# Substitutions in a minibinder against a lotus polygalacturonase inhibitor-like protein

The target was a polygalacturonase inhibitor-like protein from Nelumbo nucifera, possibly a single domain of it.

Target sequence: MLSGKIPKSFGHLNCEELYLSSNKLTGDASILLRENATMTSMILSWNRLDYDLSKIKFAKNLAFLDLSHNRIRRSIPKQITELDNLQLGYNLLCGMIPFGGKVQQLGARSFVHNLCLRGAPLPDCN

Starting minibinder, 88 residues: MASLYELLKILGLDDVDKDLRILQKFLKYLKNGDKKKAEEILEKIKKKAKEKGYTDEEFDKIVERVIRKAKEGKILVKRGDEVFEGIN

Folding the sequences together gives this model.
């Protein structure tokens, strides 16, 4: 079982699909998101990742990212509009969900159970 | 390009962790040469693909791509104590 911070050596992985769900990873995933230009799909759900998502730049070829069930904080950056699919449920995110790309087609499930996310595809709150 | 991701989409993406466990077993059986068990999993996924309108040819091409990418070491799965890094 993987635990602790994501090692710097993972930034040099030469794979296209990386699935590390249900481990005990902590800290941030920036090394995987910045250093792996070949990565197209990543699932990091059900870990203890705790970082500021608003400062992350996504790899150019990334199409699918699942960060659900972590401790991801702050706001969702506009760059997520470049993804084919994104799962951010069950985190500590807040703010407006960016408009554009395929984001509004993902369904509310992709964003539920955060601190104070607002905007489509979440339903309006009266 | 994201070959295993295509099978995840066929499974529905409703419970990605559950779907990934199914696919990890499939890849493990392929790696271990257990063709019967690998085929049993594929038949279940193929049924779902048919329900979503995939032809047999479309599904077979997705599976071929998954097997090719797995042989090339392009797919890494590490969940809990289970690891998949590729097949021979």
């Amino acid at each position: 079982m993987l635990s602790g911070k994501i090692p710097k050596s993972f930034g040099h992985l030469n794979c296209e699909e990386l699935y590390l769900s249900s481990n005990k990873l902590t800290g941030d995933a920036s090394i995987l998101l910045r250093e792996n230009a070949t990565m197209t799909s990543m699932i990091l759900s059900w870990n203890r990742l705790d970082y500021d998502l608003s400062k992350i730049k996504f790899a150019k070829n990334l199409a699918f990212l699942d960060l659900s069930h972590n401790r991801i904080r702050r706001s969702i950056p506009k760059q997520i509009t470049e993804l084919d699919n994104l799962q951010l449920g069950y985190n500590l995110l807040c703010g407006m969900i960016p408009f554009g790309g395929k984001v509004q087609q993902l369904g509310a499930r992709s964003f539920v159970h955060n601190l104070c996310l607002r905007g489509a595809p979440l339903p309006d709150c009266n | 390009m994201a070959s295993l991701y295509e099978l995840l989409k066929i499974l529905g993406l409703d419970d990605v962790d559950k779907d990934l466990r199914i696919l990890q077993k499939f890849l493990k059986y392929l790696k271990n040469g257990d063709k019967k068990k690998a085929e049993e999993i594929l038949e279940k996924i193929k049924k779902k693909a048919k329900e979503k309108g995939y032809t047999d040819e479309e599904f077979d091409k997705i599976v071929e791509r998954v097997i090719r990418k797995a042989k090339e070491g392009k797919i890494l799965v590490k969940r809990g104590d289970e690891v998949f890094e590729g097949i021979n």

The site centred on a target strand carrying Glu17, Leu18 and Tyr19, with which the binder's strand paired. The binder's first two helices covered the neighbouring surface, including target Ile43, Phe64 and Asp84. All structures and outcomes described here were predicted by computation, and none was tested experimentally.

## 1. A2K+Y5K

With A2K+Y5K, the modelled interface deteriorated sharply relative to the starting design. Binder Ala2 had only grazed the target, whereas Tyr5, in the first helix, had rested on target Phe64 and hydrogen-bonded to Asp84. Losing that ring may have mattered, but the variant could not be placed reliably enough to read its contacts.

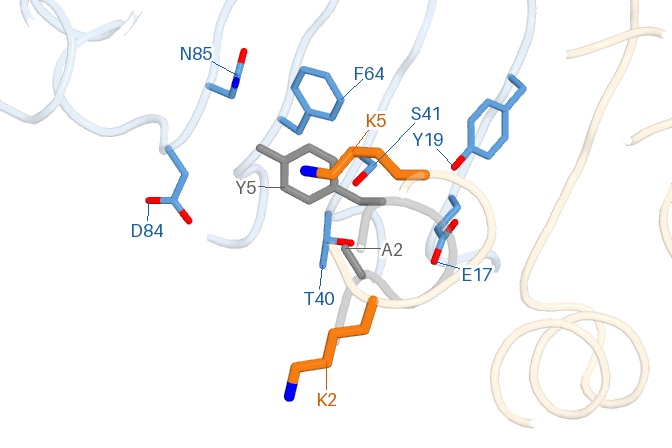
A2K+Y5K near target Glu17, Phe64 and Asp84, with old side chains gray, new ones orange and target residues blue. These views use one predicted model apiece and draw its polar contacts as dashes; the text follows the consensus of the predictions, so the two can differ.

## 2. Y5D+D14P

Y5D+D14P made the modelled interaction weaker. Binder Asp5 still touched target Phe64 and found a hydrogen bond to Ser41, but lost the one to Asp84 and sat near Glu17, where like charges probably repelled. In the binder's loop, Pro14 leaned on target Arg109 without the former backbone hydrogen bond.

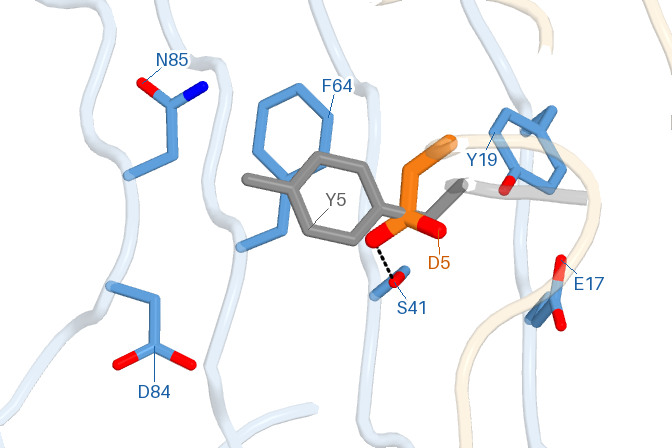
Y5D beside target Glu17, Ser41, Phe64 and Asp84.

## 3. L20S+V77I

L20S+V77I left the modelled interface about as good as before, and was not kept. Binder positions 20, in the second helix, and 77, in the strand, both stayed against target Tyr19. Preserving those contacts may explain why even a small, polar serine was tolerated in this pair.

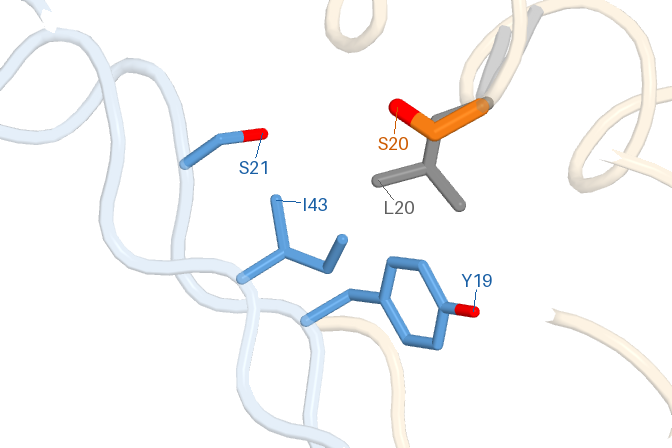
L20S with target Tyr19, Ser21 and Ile43.

## 4. A2Y+L20I

A2Y+L20I was expected to reduce affinity. Binder Tyr2 found no stable partner, and Ile20 only brushed target Tyr19, on which leucine had rested. Binder Val16 also lost target Ile43. Isoleucine branches closer to the backbone than leucine, which may have changed how the second helix sat.

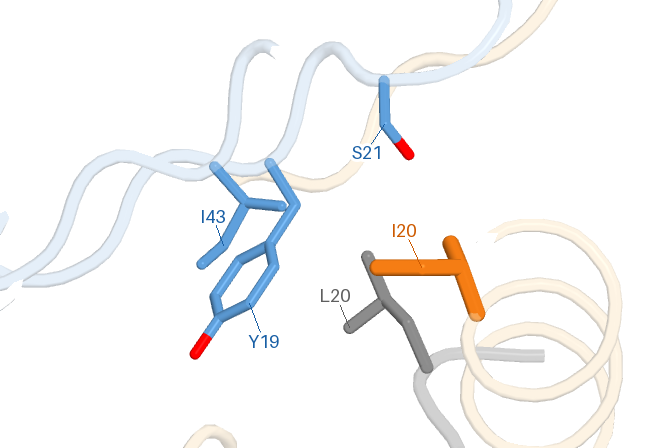
L20I with target Tyr19, Ser21 and Ile43.

## 5. N32D+K78Y

The modelled interface improved with N32D+K78Y, which became the best design so far. In the binder's strand, Tyr78 kept the backbone hydrogen bonds to target Tyr19 and Asn23 and reached Leu20 as well as Leu2. An aromatic ring plausibly suited this hydrophobic patch better than lysine. Binder position 32 made no lasting contact either way, though its effect was not isolated.

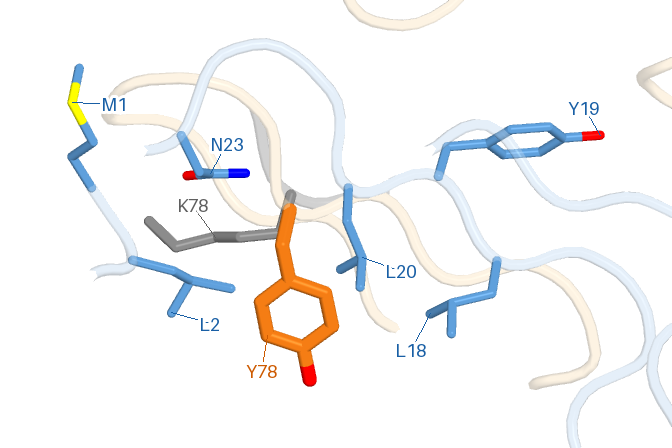
K78Y among target Leu2, Tyr19, Leu20 and Asn23.

## 6. D17N+K74R

The modelled interaction got weaker with D17N+K74R. Binder Asn17 retained aspartate's contacts with target Ser21, Ser22 and Trp46. Binder Arg74, just before the strand, kept its backbone pairing and added a salt bridge to target Glu16. These contacts did not explain the decline.

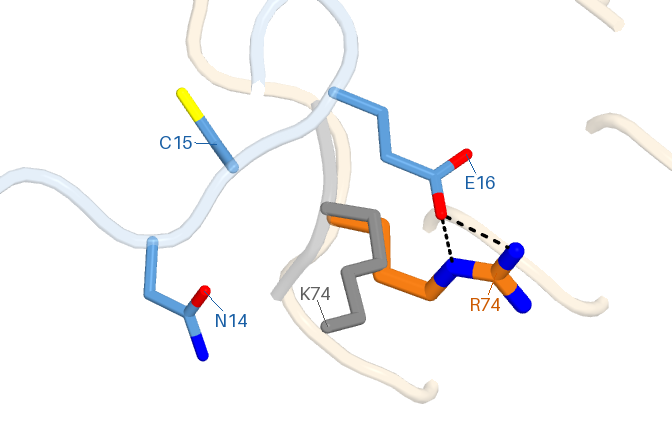
K74R beside target Asn14, Cys15 and Glu16.

## 7. S3K+Y78L

After S3K+Y78L, the modelled interface deteriorated. Binder Lys3 lost serine's side-chain hydrogen bond to target Glu17 and formed no salt bridge in its place. Binder Leu78 held target Leu20 but exchanged Leu2 for Phe10. Either the missing hydroxyl at the helix start or the missing ring could have been responsible.

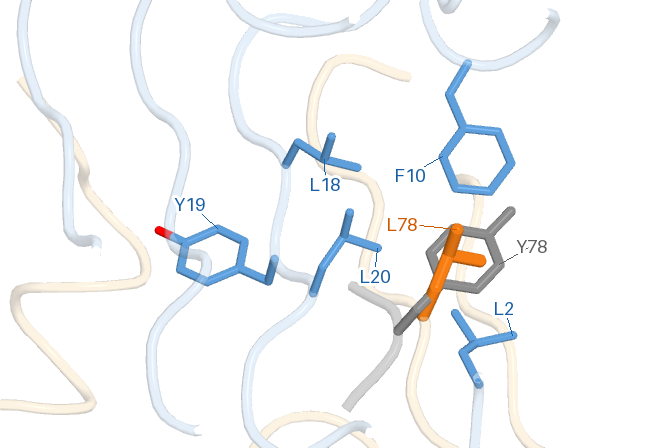
Y78L among target Leu2, Phe10 and Leu20.

## 8. L8V+D17Q

Predicted affinity was reduced by L8V+D17Q. Binder Leu8 had lightly touched target Tyr19 and Ile43, and the shorter valine fell out of contact. In the binder's second helix, the longer Gln17 kept target Ser22 and Trp46 but traded Ser21 for Ser45. Side-chain reach may have mattered at either position.

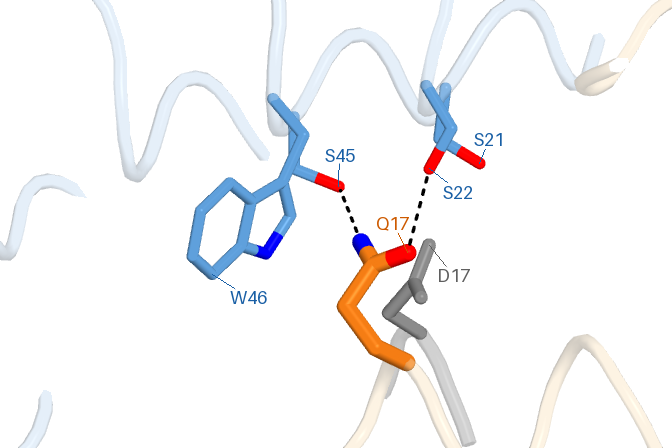
D17Q with target Ser21, Ser22, Ser45 and Trp46.

## 9. V16L+K74I

V16L+K74I weakened the modelled interaction. Binder Val16 had nestled against target Ile43 and Phe64; the larger leucine met Trp46 instead, and binder Leu20 lost target Tyr19. This suggested a displaced second helix. Binder Ile74 preserved the backbone bonds to target Glu16 and Glu17, but removed a positive charge beside these acids.

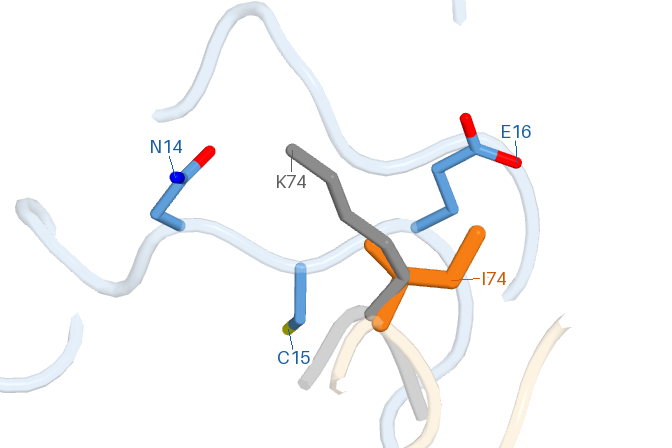
K74I beside target Asn14, Cys15 and Glu16.

## 10. K74R+L76A

The modelled interface deteriorated with K74R+L76A. In the binder's strand, Ala76 kept its backbone pairing and touched target Cys15, but no longer reached Leu13 or Leu18. Binder Arg74 again formed a salt bridge with target Glu16. The very small alanine may have left too much surface uncovered, although arginine could also have contributed.

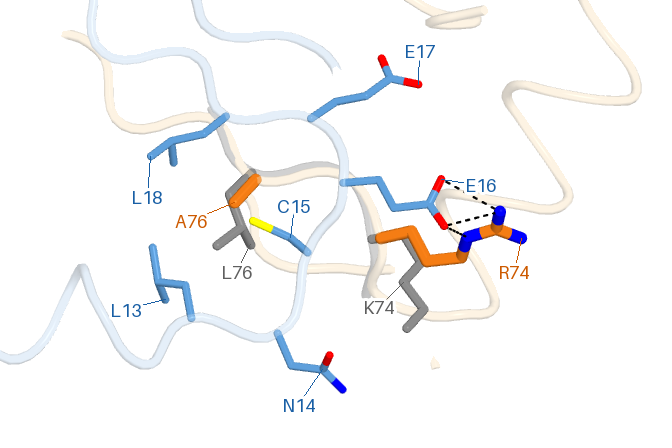
K74R+L76A along target Leu13, Cys15, Glu16 and Leu18.

## 11. L8M+D14N

L8M+D14N was expected to enhance affinity, and both substitutions joined the best design so far. Binder Met8 settled onto target Tyr19 and Ile43, which leucine had only skimmed, probably because its flexible, unbranched chain reached further. Binder Asn14 made a backbone hydrogen bond to target Arg109, and binder Lys9 gained a salt bridge with target Asp84. Either substitution could have supplied the benefit.

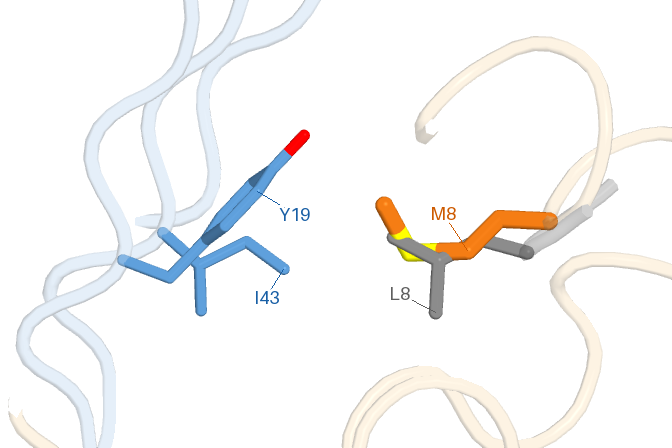
L8M with target Tyr19 and Ile43.

## 12. M1Y+D81I

M1Y+D81I made the modelled interaction much weaker. Binder position 1 remained marginal to the interface, while Ile81, in the loop after the strand, lost aspartate's hydrogen bond to the backbone of target Met1. Binder Tyr5 also lost its bonds to target Glu17 and Asp84, suggesting that the disturbance spread beyond the substituted residues.

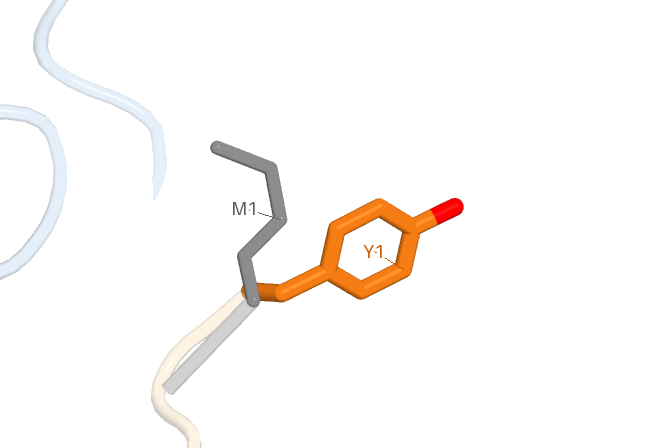
M1Y, with the old binder laid onto the new pose and no target residue near enough to draw.

## 13. Q24L+L76R

With Q24L+L76R the modelled interaction got stronger, and this variant became the best design so far. Binder Arg76 kept the strand pairing and target Cys15 but gave up Leu13 and Leu18; binder position 24 had no persistent contact before or after. Elsewhere, binder Tyr5, Leu20 and Tyr78 gained target Asn85, Ile43 and Phe10, respectively. The substituted residues' own contacts did not explain the gain, which may have reflected a reseating of the binder.

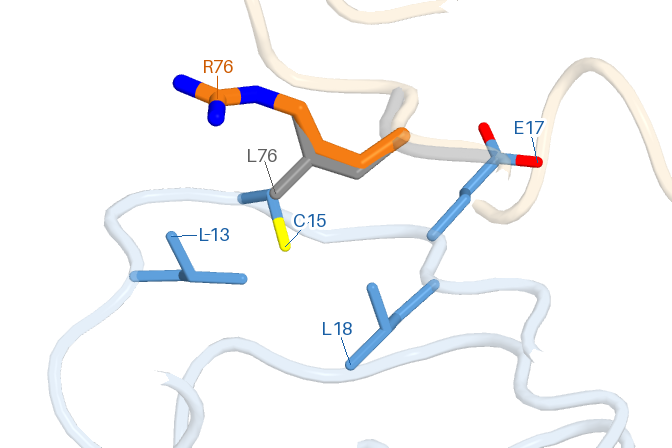
L76R near target Leu13, Cys15, Glu17 and Leu18.

## 14. K74P+I75D

K74P+I75D caused a large deterioration of the modelled interface. Binder Lys74 had paired with the backbone of target Glu16 and Glu17, and proline, which lacks an amide hydrogen, lost those bonds. Binder Asp75 bonded to the backbone of target Glu16 but put a negative charge beside Glu17, where isoleucine had rested. Both broken pairing and repulsion were plausible causes.

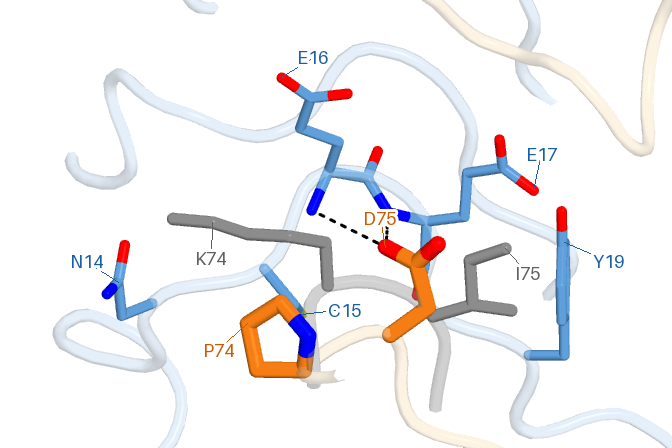
K74P+I75D along target Cys15, Glu16 and Glu17.

## 15. L20A+D81L

L20A+D81L was expected to reduce affinity greatly. Binder Ala20 lost target Tyr19 and Ile43, whereas the serine tolerated earlier had stayed on Tyr19. Binder Leu81 touched target Met1, but its hydrocarbon side chain could not replace aspartate's hydrogen bond. Binder Tyr5 also left target Asp84, so several losses may have combined.

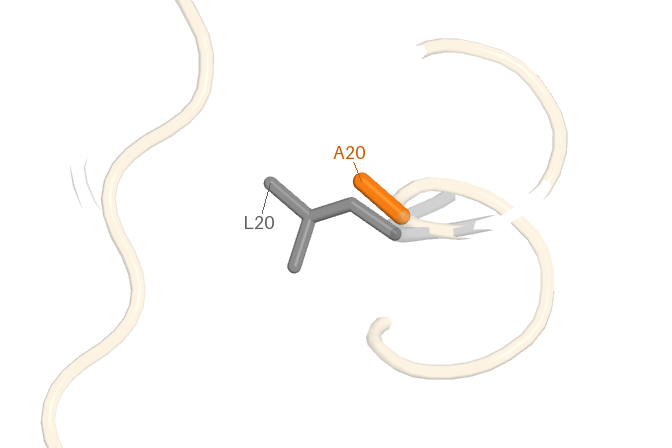
L20A, with the old binder superimposed on the new pose and no target residue within drawing range.

## 16. I75H+Y78M

The modelled interaction became far weaker with I75H+Y78M. Binder His75 added a hydrogen bond to target Glu17, while binder Met78 kept most of tyrosine's hydrophobic partners but lost target Leu18. Binder Arg79 and Gly80 lost contacts with target Ser22 and Ser21, respectively, hinting at a poorer fit at the strand's end.

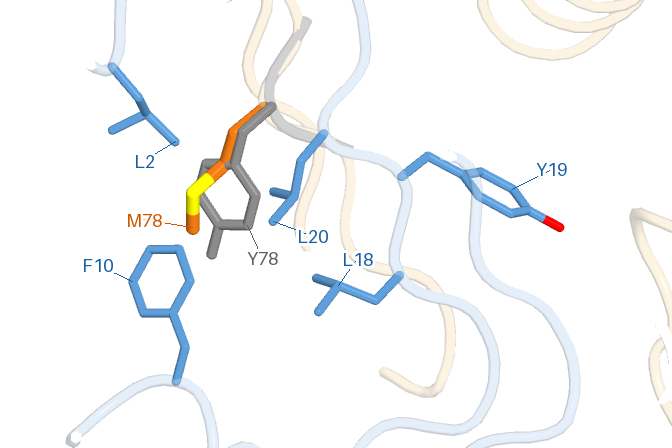
Y78M among target Leu2, Phe10, Leu18 and Leu20.

## 17. Y5K+R76Y

Under Y5K+R76Y, the modelled interface deteriorated severely. Binder Lys5 stayed on target Phe64 and formed a salt bridge with Asp66, but abandoned Asp84 and Asn85. Binder Met8 and Lys9 lost target Ile43 and Asp84, respectively, suggesting that the first helix had shifted. Binder Tyr76 kept the strand pairing and added target Leu13.

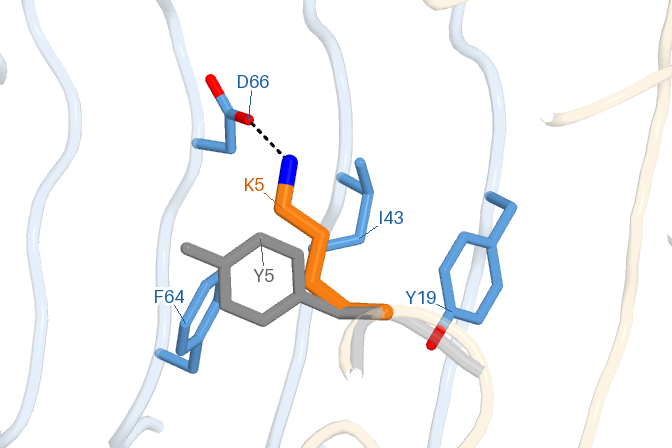
Y5K near target Tyr19, Ile43, Phe64 and Asp66, with the old binder laid onto the new pose.

## 18. R76M+G80M

A large reduction in affinity was predicted for R76M+G80M. Binder Met76 added contact with target Leu13. Binder Met80 lay against target Asn23 and Lys24, but lost glycine's backbone bonds to Met1, Ser21 and Ser22. Glycine can adopt backbone angles unfavorable to other residues, which this loop may have needed.

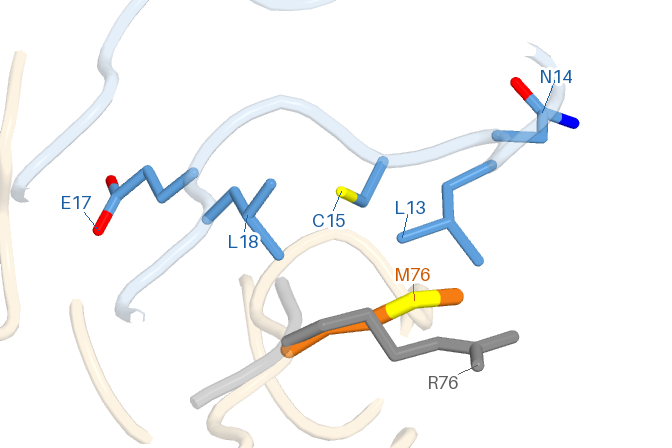
R76M near target Leu13, Cys15 and Leu18.

## 19. Y5K+Y78V

Y5K+Y78V left the modelled interaction much weaker. Binder Lys5 again exchanged target Asp84 and Asn85 for Asp66. Binder Val78 retained its backbone bonds and target Leu20, but lost Leu2, Phe10 and Leu18. Removing both rings probably loosened the helix and the strand together.

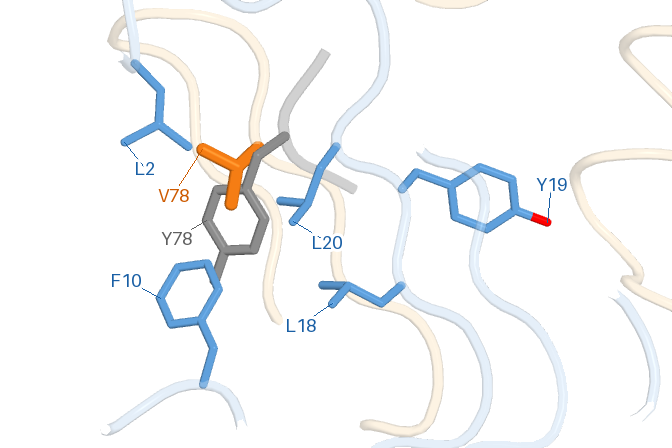
Y78V among target Leu2, Phe10, Leu18 and Leu20.

## What this target wants from a binder

The best design overall was variant 13, carrying L8M+D14N+Q24L+N32D+L76R+K78Y. Its modelled interface was confidently predicted and greatly improved over the start.

Final sequence: MASLYELMKILGLNDVDKDLRILLKFLKYLKDGDKKKAEEILEKIKKKAKEKGYTDEEFDKIVERVIRKAKEGKIRVYRGDEVFEGIN

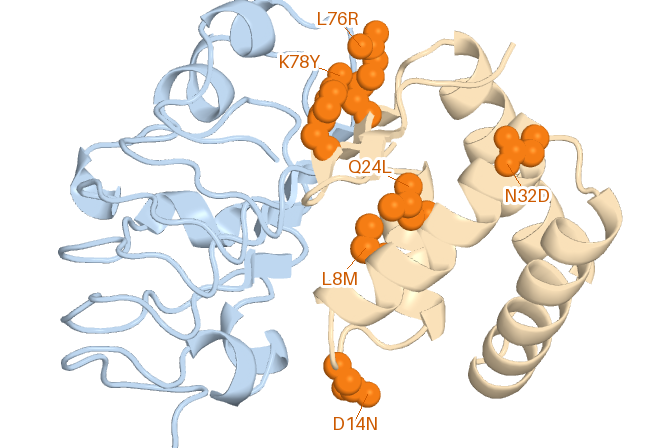
The final complex, with the target pale blue, the binder pale orange and side chains that differ from the start as orange spheres.

The predictions favored a binder whose residues 74 to 80 formed backbone hydrogen bonds along target Glu16 to Asn23. Within that stretch they favored binder Lys74 and Ile75 beside the target's glutamates, aromatic Tyr78 over the hydrophobic patch around target Leu20, and flexible Gly80. Binder Asp81 followed, with a polar side chain for the backbone of target Met1. Binder position 76 accepted arginine and did not need to be hydrophobic.

On the helices, the predictions favored binder Ser3 bonding to target Glu17, and binder Tyr5 spanning target Phe64 and Asp84 with a side chain both aromatic and polar. Hydrophobic binder Met8, Val16 and Leu20 covered the surface around target Tyr19 and Ile43.

Because substitutions came in pairs, individual preferences remained inferences. The predictions disfavored variants that placed acids beside target Glu17, put proline into the paired backbone, replaced binder Tyr5, Tyr78 or Gly80, or made binder position 81 hydrophobic. An added salt bridge did not ensure a stronger modelled interaction; the favored designs kept the strand pairing intact while extending the packing around it.